A binder for this DUF1877 family protein from Promicromonosporaceae faces a mixed chemical problem. The site combines aromatic and aliphatic side chains with histidines, amides, glutamates and exposed backbone at the chain ends. A partner has to cover the nonpolar surface without burying polar groups that then lack hydrogen bonds.

The target sequence is MGIYFALFPVDSDLVQQDEEWLEEYTDARYREFWEWKDDQAAAVDDPRGHVMLRYQHHYMNLINPYLEAAYDIEPYSWFAGEQVGEFYYVKQPDEVTALAATLSRPAGDVRERLDSLARANLDMVGTWTPLEGLQAIGTVQGGTVDQVWELIHALHAELLAFLRRASDGGQTMIGHFSP

The starting design, a 63-residue minibinder that meets the site with two helices, is SLKEEKERLISINKEIAREAFKMIKSGGVSKGEIYYYDNILNILDIQIDALEAMVEEIEEAEQ

This is the structural model for those sequences.
């Protein structure tokens, strides 16, 4: 279980800026997603597979530095929006569309930029390279540097596809911090 | 009980995680401070996951 960060697209005419409503809505989407995971007869394109995108915290150790290096996106700003209660964030459709557009841009030499950013903040990781520091804190359980980058690129593609689907539907995005 | 103590520890760790994320989102912290609090979240994630697994094992043994 642990700490999770989850995104839930919602039709803008349904969403309410109320913590109890957001909790009920996201709980229902979470159950719907797991019903899909358990459904051996489900089609590949079953819409239940798109109701939630959830990351355990250790993926934030990859996503946040990558998005900062690639796009100058501050850590967690891609996840957050207007805060509702203690655990929920809401991004409006135009914010979702802008984020999807940003993540669609080619990202130059991210490895060198990530090393530079982490060296500027070395107090947190000591003498390691930024990627070695992320590996050392258990973000990628014993994988090679190339395997870590394959995972980073897969996470980027997954997030972008999720945001694009929501953007195409003109949807609002709920972020749920689940400690 | 052993289960109740682990559930109490889970609650404490989750409260600390909430405060750490609040600091990350406050807008008043440096990038170095953001990474500091994010490392705290990483440690708490591991501890909460382990404690929750232990509670689940206890519950299964009680059935």
């Amino acid at each position: 279980m642990g700490i999770y960060f989850a995104l839930f697209p919602v039709d803008s005419d349904l969403v309410q800026q109320d913590e109890e409503w957001l909790e009920e809505y996201t709980d229902a989407r979470y159950r719907e997603f797991w019903e899909w995971k358990d459904d051996q007869a489900a089609a590949v394109d079953d819409p239940r597979g798109h109701v939630m995108l959830r990351y355990q915290h250790h993926y934030m150790n990859l996503i946040n530095p990558y998005l900062e290096a690639a796009y100058d996106i501050e850590p967690y700003s891609w996840f957050a929006g207007e805060q509702v209660g203690e655990f929920y964030y809401v991004k409006q459709p135009d914010e979702v569309t802008a984020l999807a557009a940003t993540l669609s841009r080619p990202a130059g030499d991210v490895r060198e930029r990530l090393d530079s950013l982490a060296r500027a903040n070395l107090d947190m990781v000591g003498t390691w390279t930024p990627l070695e520091g992320l590996q050392a804190i258990g973000t990628v359980q014993g994988g090679t540097v190339d395997q870590v980058w394959e995972l980073i690129h897969a996470l980027h593609a997954e997030l972008l596809a999720f945001l694009r689907r929501a953007s195409d539907g003109g949807q609002t995005m709920i972020g749920h911090f689940s400690p | 009980s052993l289960k109740e103590e682990k559930e109490r520890l889970i609650s404490i760790n989750k409260e600390i995680a909430r405060e750490a994320f609040k600091m990350i989102k406050s807008g008043g912290v440096s990038k170095g401070e953001i990474y500091y609090y994010d490392n705290i979240l990483n440690i708490l994630d591991i501890q909460i996951d382990a404690l929750e697994a232990m509670v689940e094992e206890i519950e299964e043994a009680e059935q």

All structures and binding effects described here are calculated, with none measured. Each variant is compared with its parent, the best design up to that point, and every replacement is in the binder.

## Variant 1: position 41

L to P at position 41 is predicted to be very harmful. The parent's leucine, in the second helix, rests against target H57, whereas the variant has no reliable bound arrangement. Proline lacks the backbone NH needed for helical hydrogen bonding and probably distorts this stretch.

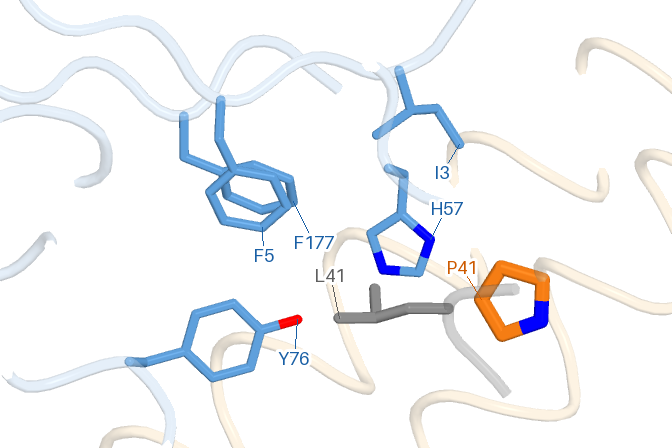
L to P at position 41 near target I3, H57 and F177, with the old side chain gray, the new one orange and target residues blue. Here and below, any dashes link polar atoms that lie close in one sampled model; the text goes by what most predictions agree on, which may be fewer bonds.

## Variant 2: positions 42 and 53

With N to H at position 42 and A to G at position 53, predicted binding is stronger. The asparagine lies against target H57 and hydrogen-bonds to target N61, while the histidine only grazes N61. Position 53 has no lasting contact either way, and binder K25 gains packing with target Y89. These contacts do not clearly explain the gain or assign it to either replacement. Both pass into the new parent.

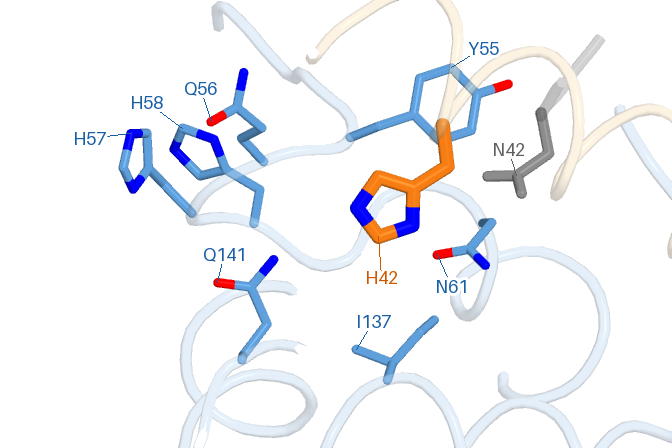
N to H at position 42, near target H57, H58 and N61.

## Variant 3: positions 33 and 41

Combining E to Y at position 33 with L to V at position 41 is expected to hurt badly. In the parent, E33 brushes target M124 and L41 brushes target I3 and F177; the variant cannot be placed with confidence. Valine is shorter than leucine and less suited to helices, but the new tyrosine could also be responsible.

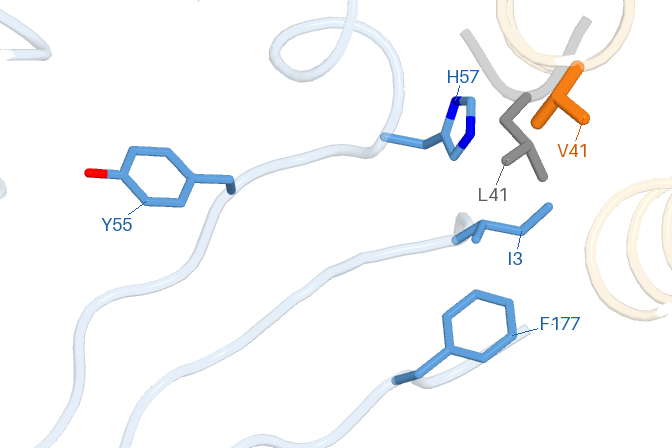
L to V at position 41, near target I3, H57 and F177.

## Variant 4: position 36

Y to P at position 36 is predicted to be severely damaging. The tyrosine covers target M124, and no dependable complex emerges with proline, which removes the ring and likely disrupts the second helix.

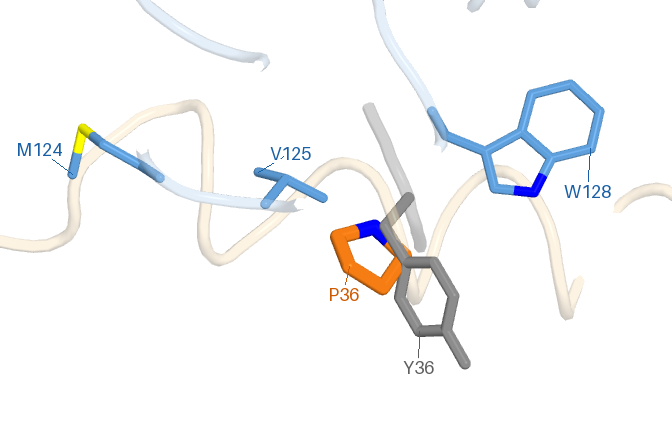
Y to P at position 36, near target M124, V125 and W128.

## Variant 5: position 36

Predicted binding is weaker with Y to I at position 36. Contact moves from target M124 to V125, and binder K22 loses its salt bridge to target E86. Nonpolar character alone seems insufficient, perhaps because a short, branched side chain cannot cover the same surface as a ring.

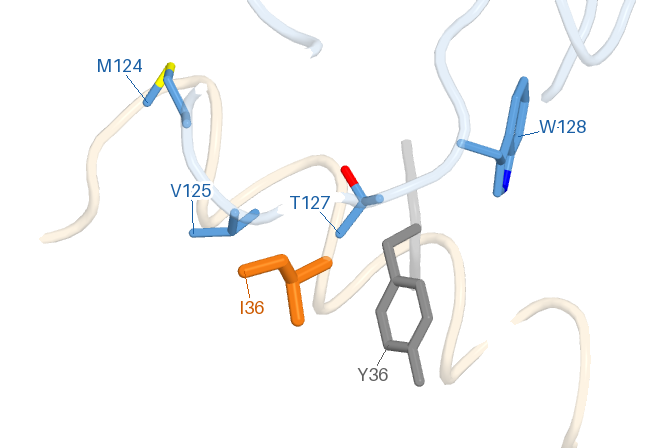
Y to I at position 36, near target M124 and V125.

## Variant 6: positions 38 and 49

D to N at position 38, together with D to Y at position 49, is predicted to be harmful. N38 keeps the aspartate's contacts with target Y76 and adds hydrogen bonds to target H57 and N61. Y49 still lies against target M1 but loses the hydrogen bond to its backbone, and the salt bridge from binder K22 to target E86 disappears. Added hydrogen bonds thus need not improve a prediction, although neither replacement can be singled out.

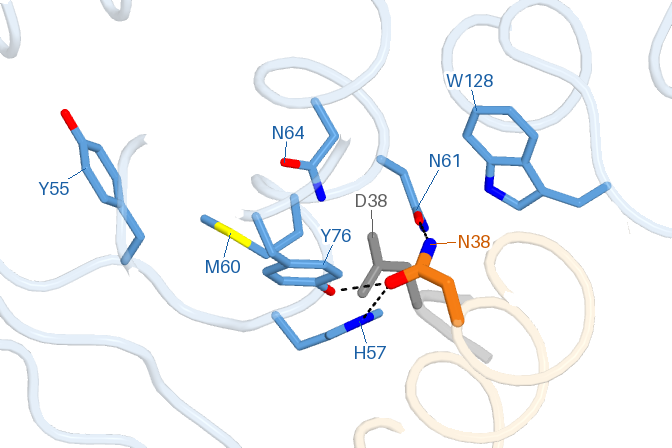
D to N at position 38, near target H57, N61 and Y76.

## Variant 7: position 21

F to N at position 21 is expected to hurt greatly. From the first helix, the phenylalanine nestles among target F5, Y76, F79, Y89 and F177. Asparagine yields no credible bound structure, plausibly because a small polar amide cannot fill this aromatic pocket or recover the hydrogen bonds it makes with water.

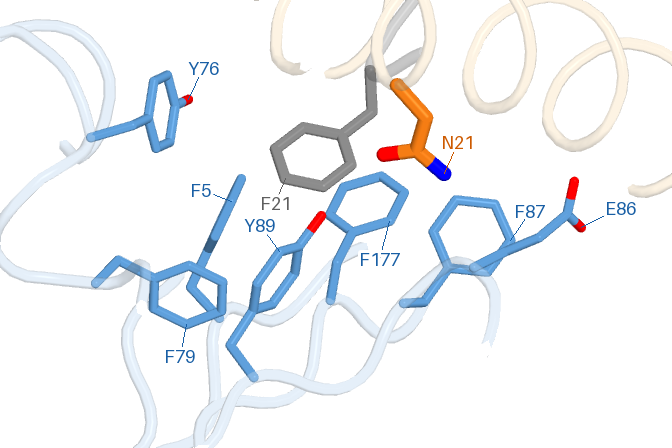
F to N at position 21, overlaid on the parent's pose, near target F5, Y76, F79, Y89 and F177.

## Variant 8: position 35

Predicted binding is much weaker after Y to I at position 35. The tyrosine hydrogen-bonds to target E68, whereas isoleucine only skims target N121, V125 and W128. The position appears to need the reach of the ring and a hydroxyl able to donate to the carboxylate.

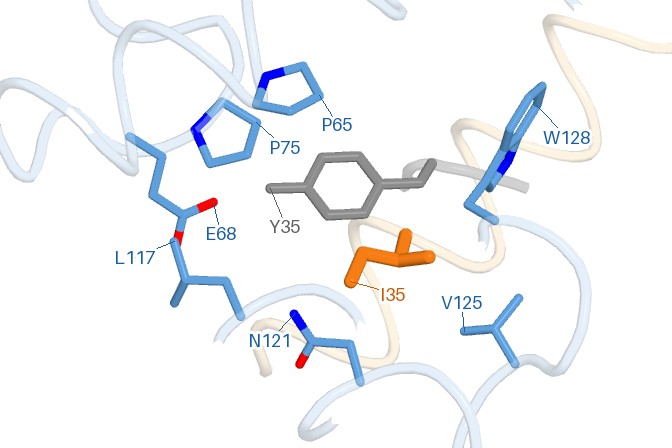
Y to I at position 35, near target E68, N121, V125 and W128.

## Variant 9: positions 21 and 36

The pairing of F to L at position 21 and Y to F at position 36 is predicted to be highly damaging. Leucine retains target Y76 and F177 but no longer reaches F5, F79 or Y89. F36 shifts from target M124 to V125. An underfilled aromatic pocket is a plausible cause, though the change at position 36 may contribute.

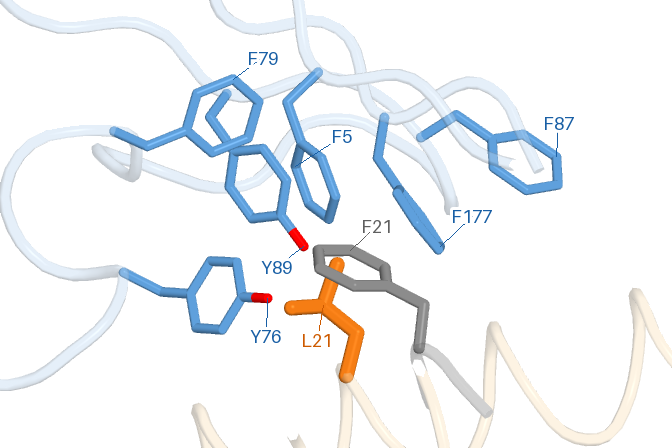
F to L at position 21, near target F5, Y76, F79, Y89 and F177.

## Variant 10: position 25

K to M at position 25 is predicted to be helpful. Lysine in this first-helix position contacts target Y89; methionine contacts both Y89 and A80, and the backbone of binder D38 gains a hydrogen bond to target H57. Methionine offers similar length without a charge, which probably suits this nonpolar rim. The variant becomes the parent.

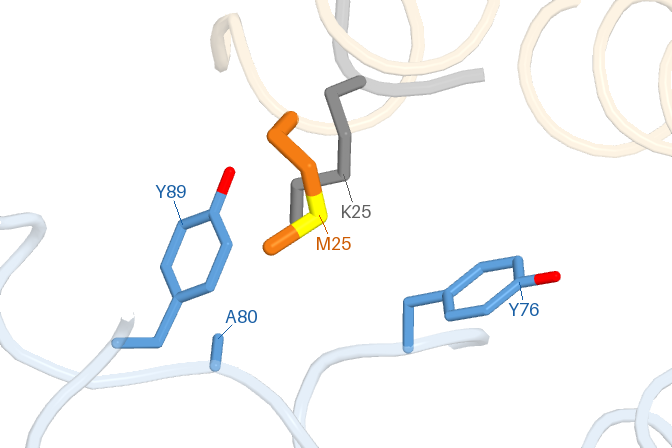
K to M at position 25, near target Y76, A80 and Y89.

## Variant 11: positions 8 and 49

R to E at position 8 with D to S at position 49 is predicted to be tolerated, with no clear gain. Position 8 makes no persistent target contact with either charge. S49 preserves the hydrogen bond to the backbone of target M1 but gives up the packing there. Elsewhere, binder K22 gains packing with target E86 and the new D38 backbone bond lapses. The parent is retained.

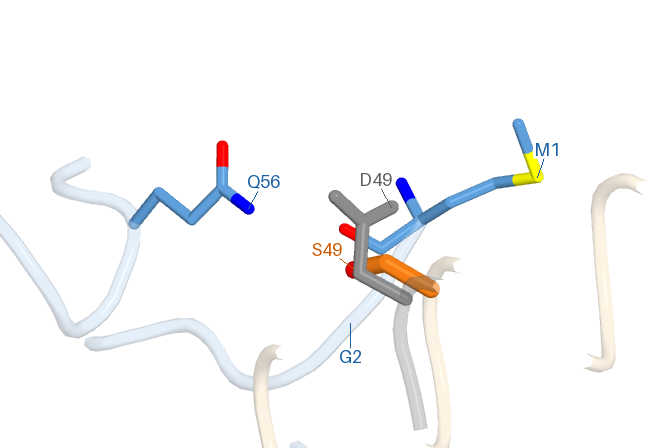
D to S at position 49, near target M1, G2 and Q56.

## Variant 12: position 49

On its own, D to S at position 49 is predicted to be harmless, and the parent again stands. Serine now hydrogen-bonds to target Q56 in place of the aspartate's contacts with target M1. A small polar side chain apparently suffices, without a negative charge.

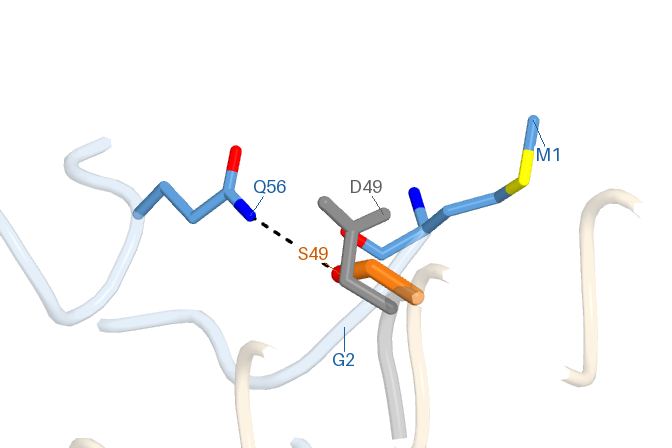
D to S at position 49 as a single replacement, near target M1, G2 and Q56.

## Variant 13: position 48

I to P at position 48 is expected to hurt substantially. Isoleucine sits against target G2 and I3, while proline has only a glancing contact with M1. Binder K14 loses its hydrogen bond to the backbone of target P179, and binder D49 its packing with M1. Despite added contacts at binder Y35 and Y36, a distorted helix probably loosens this end of the interface.

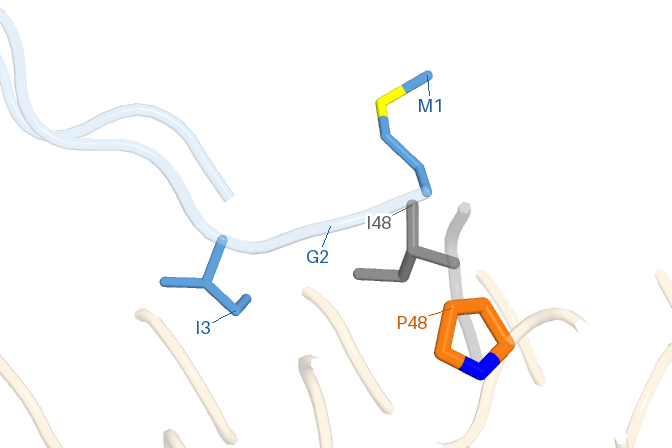
I to P at position 48, near target M1, G2 and I3.

## Variant 14: position 17

With A to G at position 17, predicted binding is weaker. The alanine lightly touches target I3, F177 and P179, and glycine keeps only a faint contact with F177. Losing the methyl group may leave a gap and make the first helix more flexible.

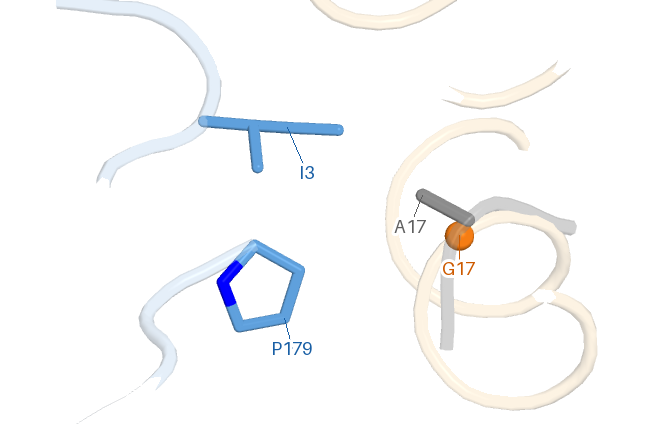
A to G at position 17, near target I3 and P179.

## Variant 15: position 41

L to Y at position 41 is predicted to be very damaging. Both residues contact target H57, but hydrogen bonds are lost from the binder's D38 backbone, H42 and D45 to target H57, N61 and Q56, respectively. New contacts at binder A17, K31 and I34 do not compensate. The larger ring likely displaces its polar neighbors.

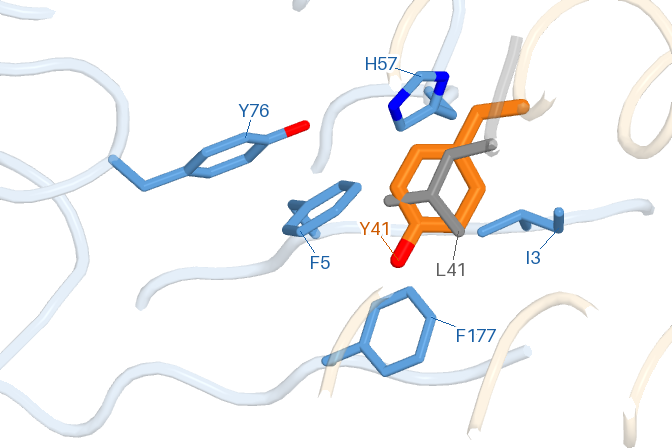
L to Y at position 41, near target I3, F5, H57, Y76 and F177.

## Variant 16: positions 22 and 48

K to R at position 22 and I to L at position 48 are together predicted to be advantageous. Arginine keeps lysine's salt bridge to target E86 and its packing with F87. Leucine holds target I3 but releases G2, and the hydrogen bonds from binder K14 and the D38 backbone are lost. The contacts do not account for the gain, though leucine's helical preference or arginine's broad charged group could contribute. Both replacements are carried forward.

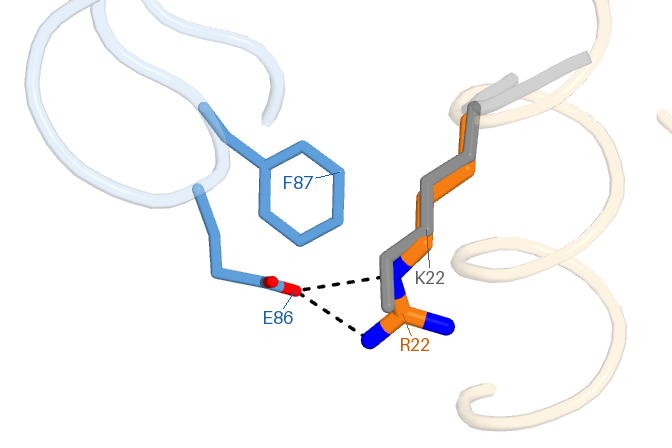
K to R at position 22, near target E86 and F87.

## Variant 17: position 31

K to V at position 31 leaves predicted binding about the same, so the parent is kept. Lysine's salt bridge to target E68 gives way to packing with target E74 and P75, while binder Y35 and Y36 pick up target P65 and M124. Nonpolar contact may offset the lost ion pair.

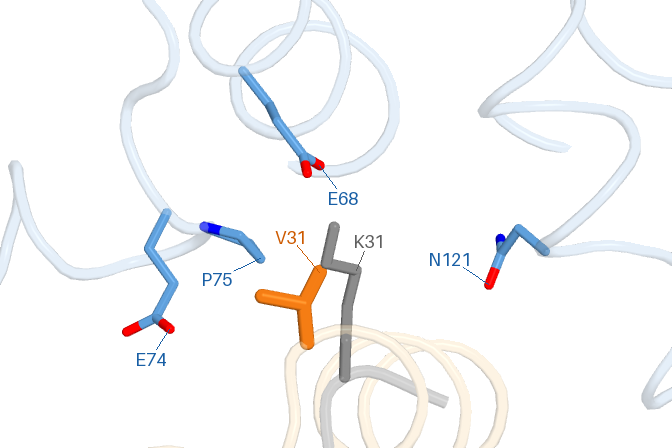
K to V at position 31, near target E68, E74 and P75.

## Variant 18: positions 31 and 45

K to S at position 31 plus D to S at position 45 is expected to hurt. S31 trades the salt bridge to target E68 for a hydrogen bond. S45 keeps the contacts with target I3 but loses Q56 and H57, and binder R22 leaves target F87. Since valine is tolerated at position 31, suspicion falls on position 45, but neither serine is tested alone.

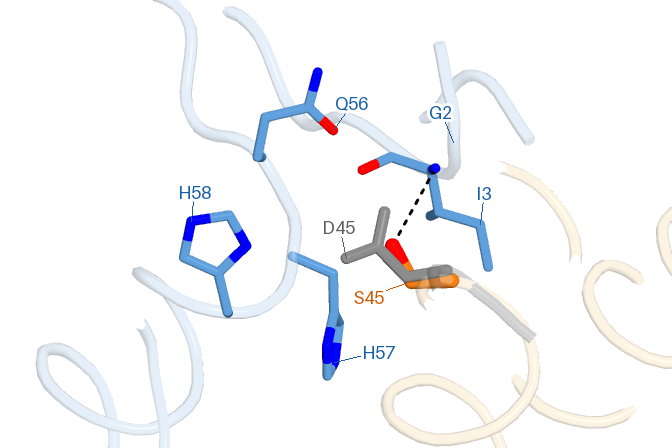
D to S at position 45, near target I3, Q56 and H57.

## What the target favors

The best design is variant 16, with far stronger predicted binding than the start and a confidently modelled interface. It carries R22, M25, H42, L48 and G53, and its sequence is SLKEEKERLISINKEIAREAFRMIMSGGVSKGEIYYYDNILHILDIQLDALEGMVEEIEEAEQ

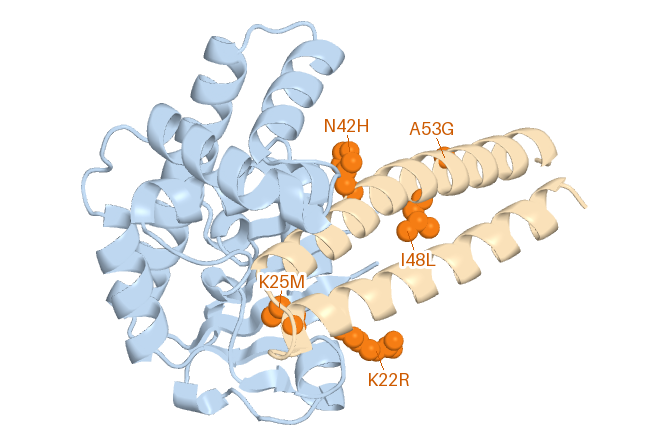
The final complex, with the target pale blue, the binder pale orange and side chains that differ from the start as orange spheres.

On the binder's first helix, the predictions favor phenylalanine at position 21 in the target's aromatic pocket, methionine at 25 on its nonpolar rim, alanine at 17, and a positive side chain at 22 facing target E86. On the second, they favor tyrosine at 35 to reach target E68, tyrosine at 36 near target M124 and V125, and aliphatic side chains at 41 and 48. Binder D38, H42 and D45 supply hydrogen bonds around target H57, although their individual contributions are not isolated. Positions 31 and 49 allow some variation.

The predictions argue against proline in the second helix, glycine at position 17, smaller side chains at 21, 35 or 36, and a bulky ring at 41.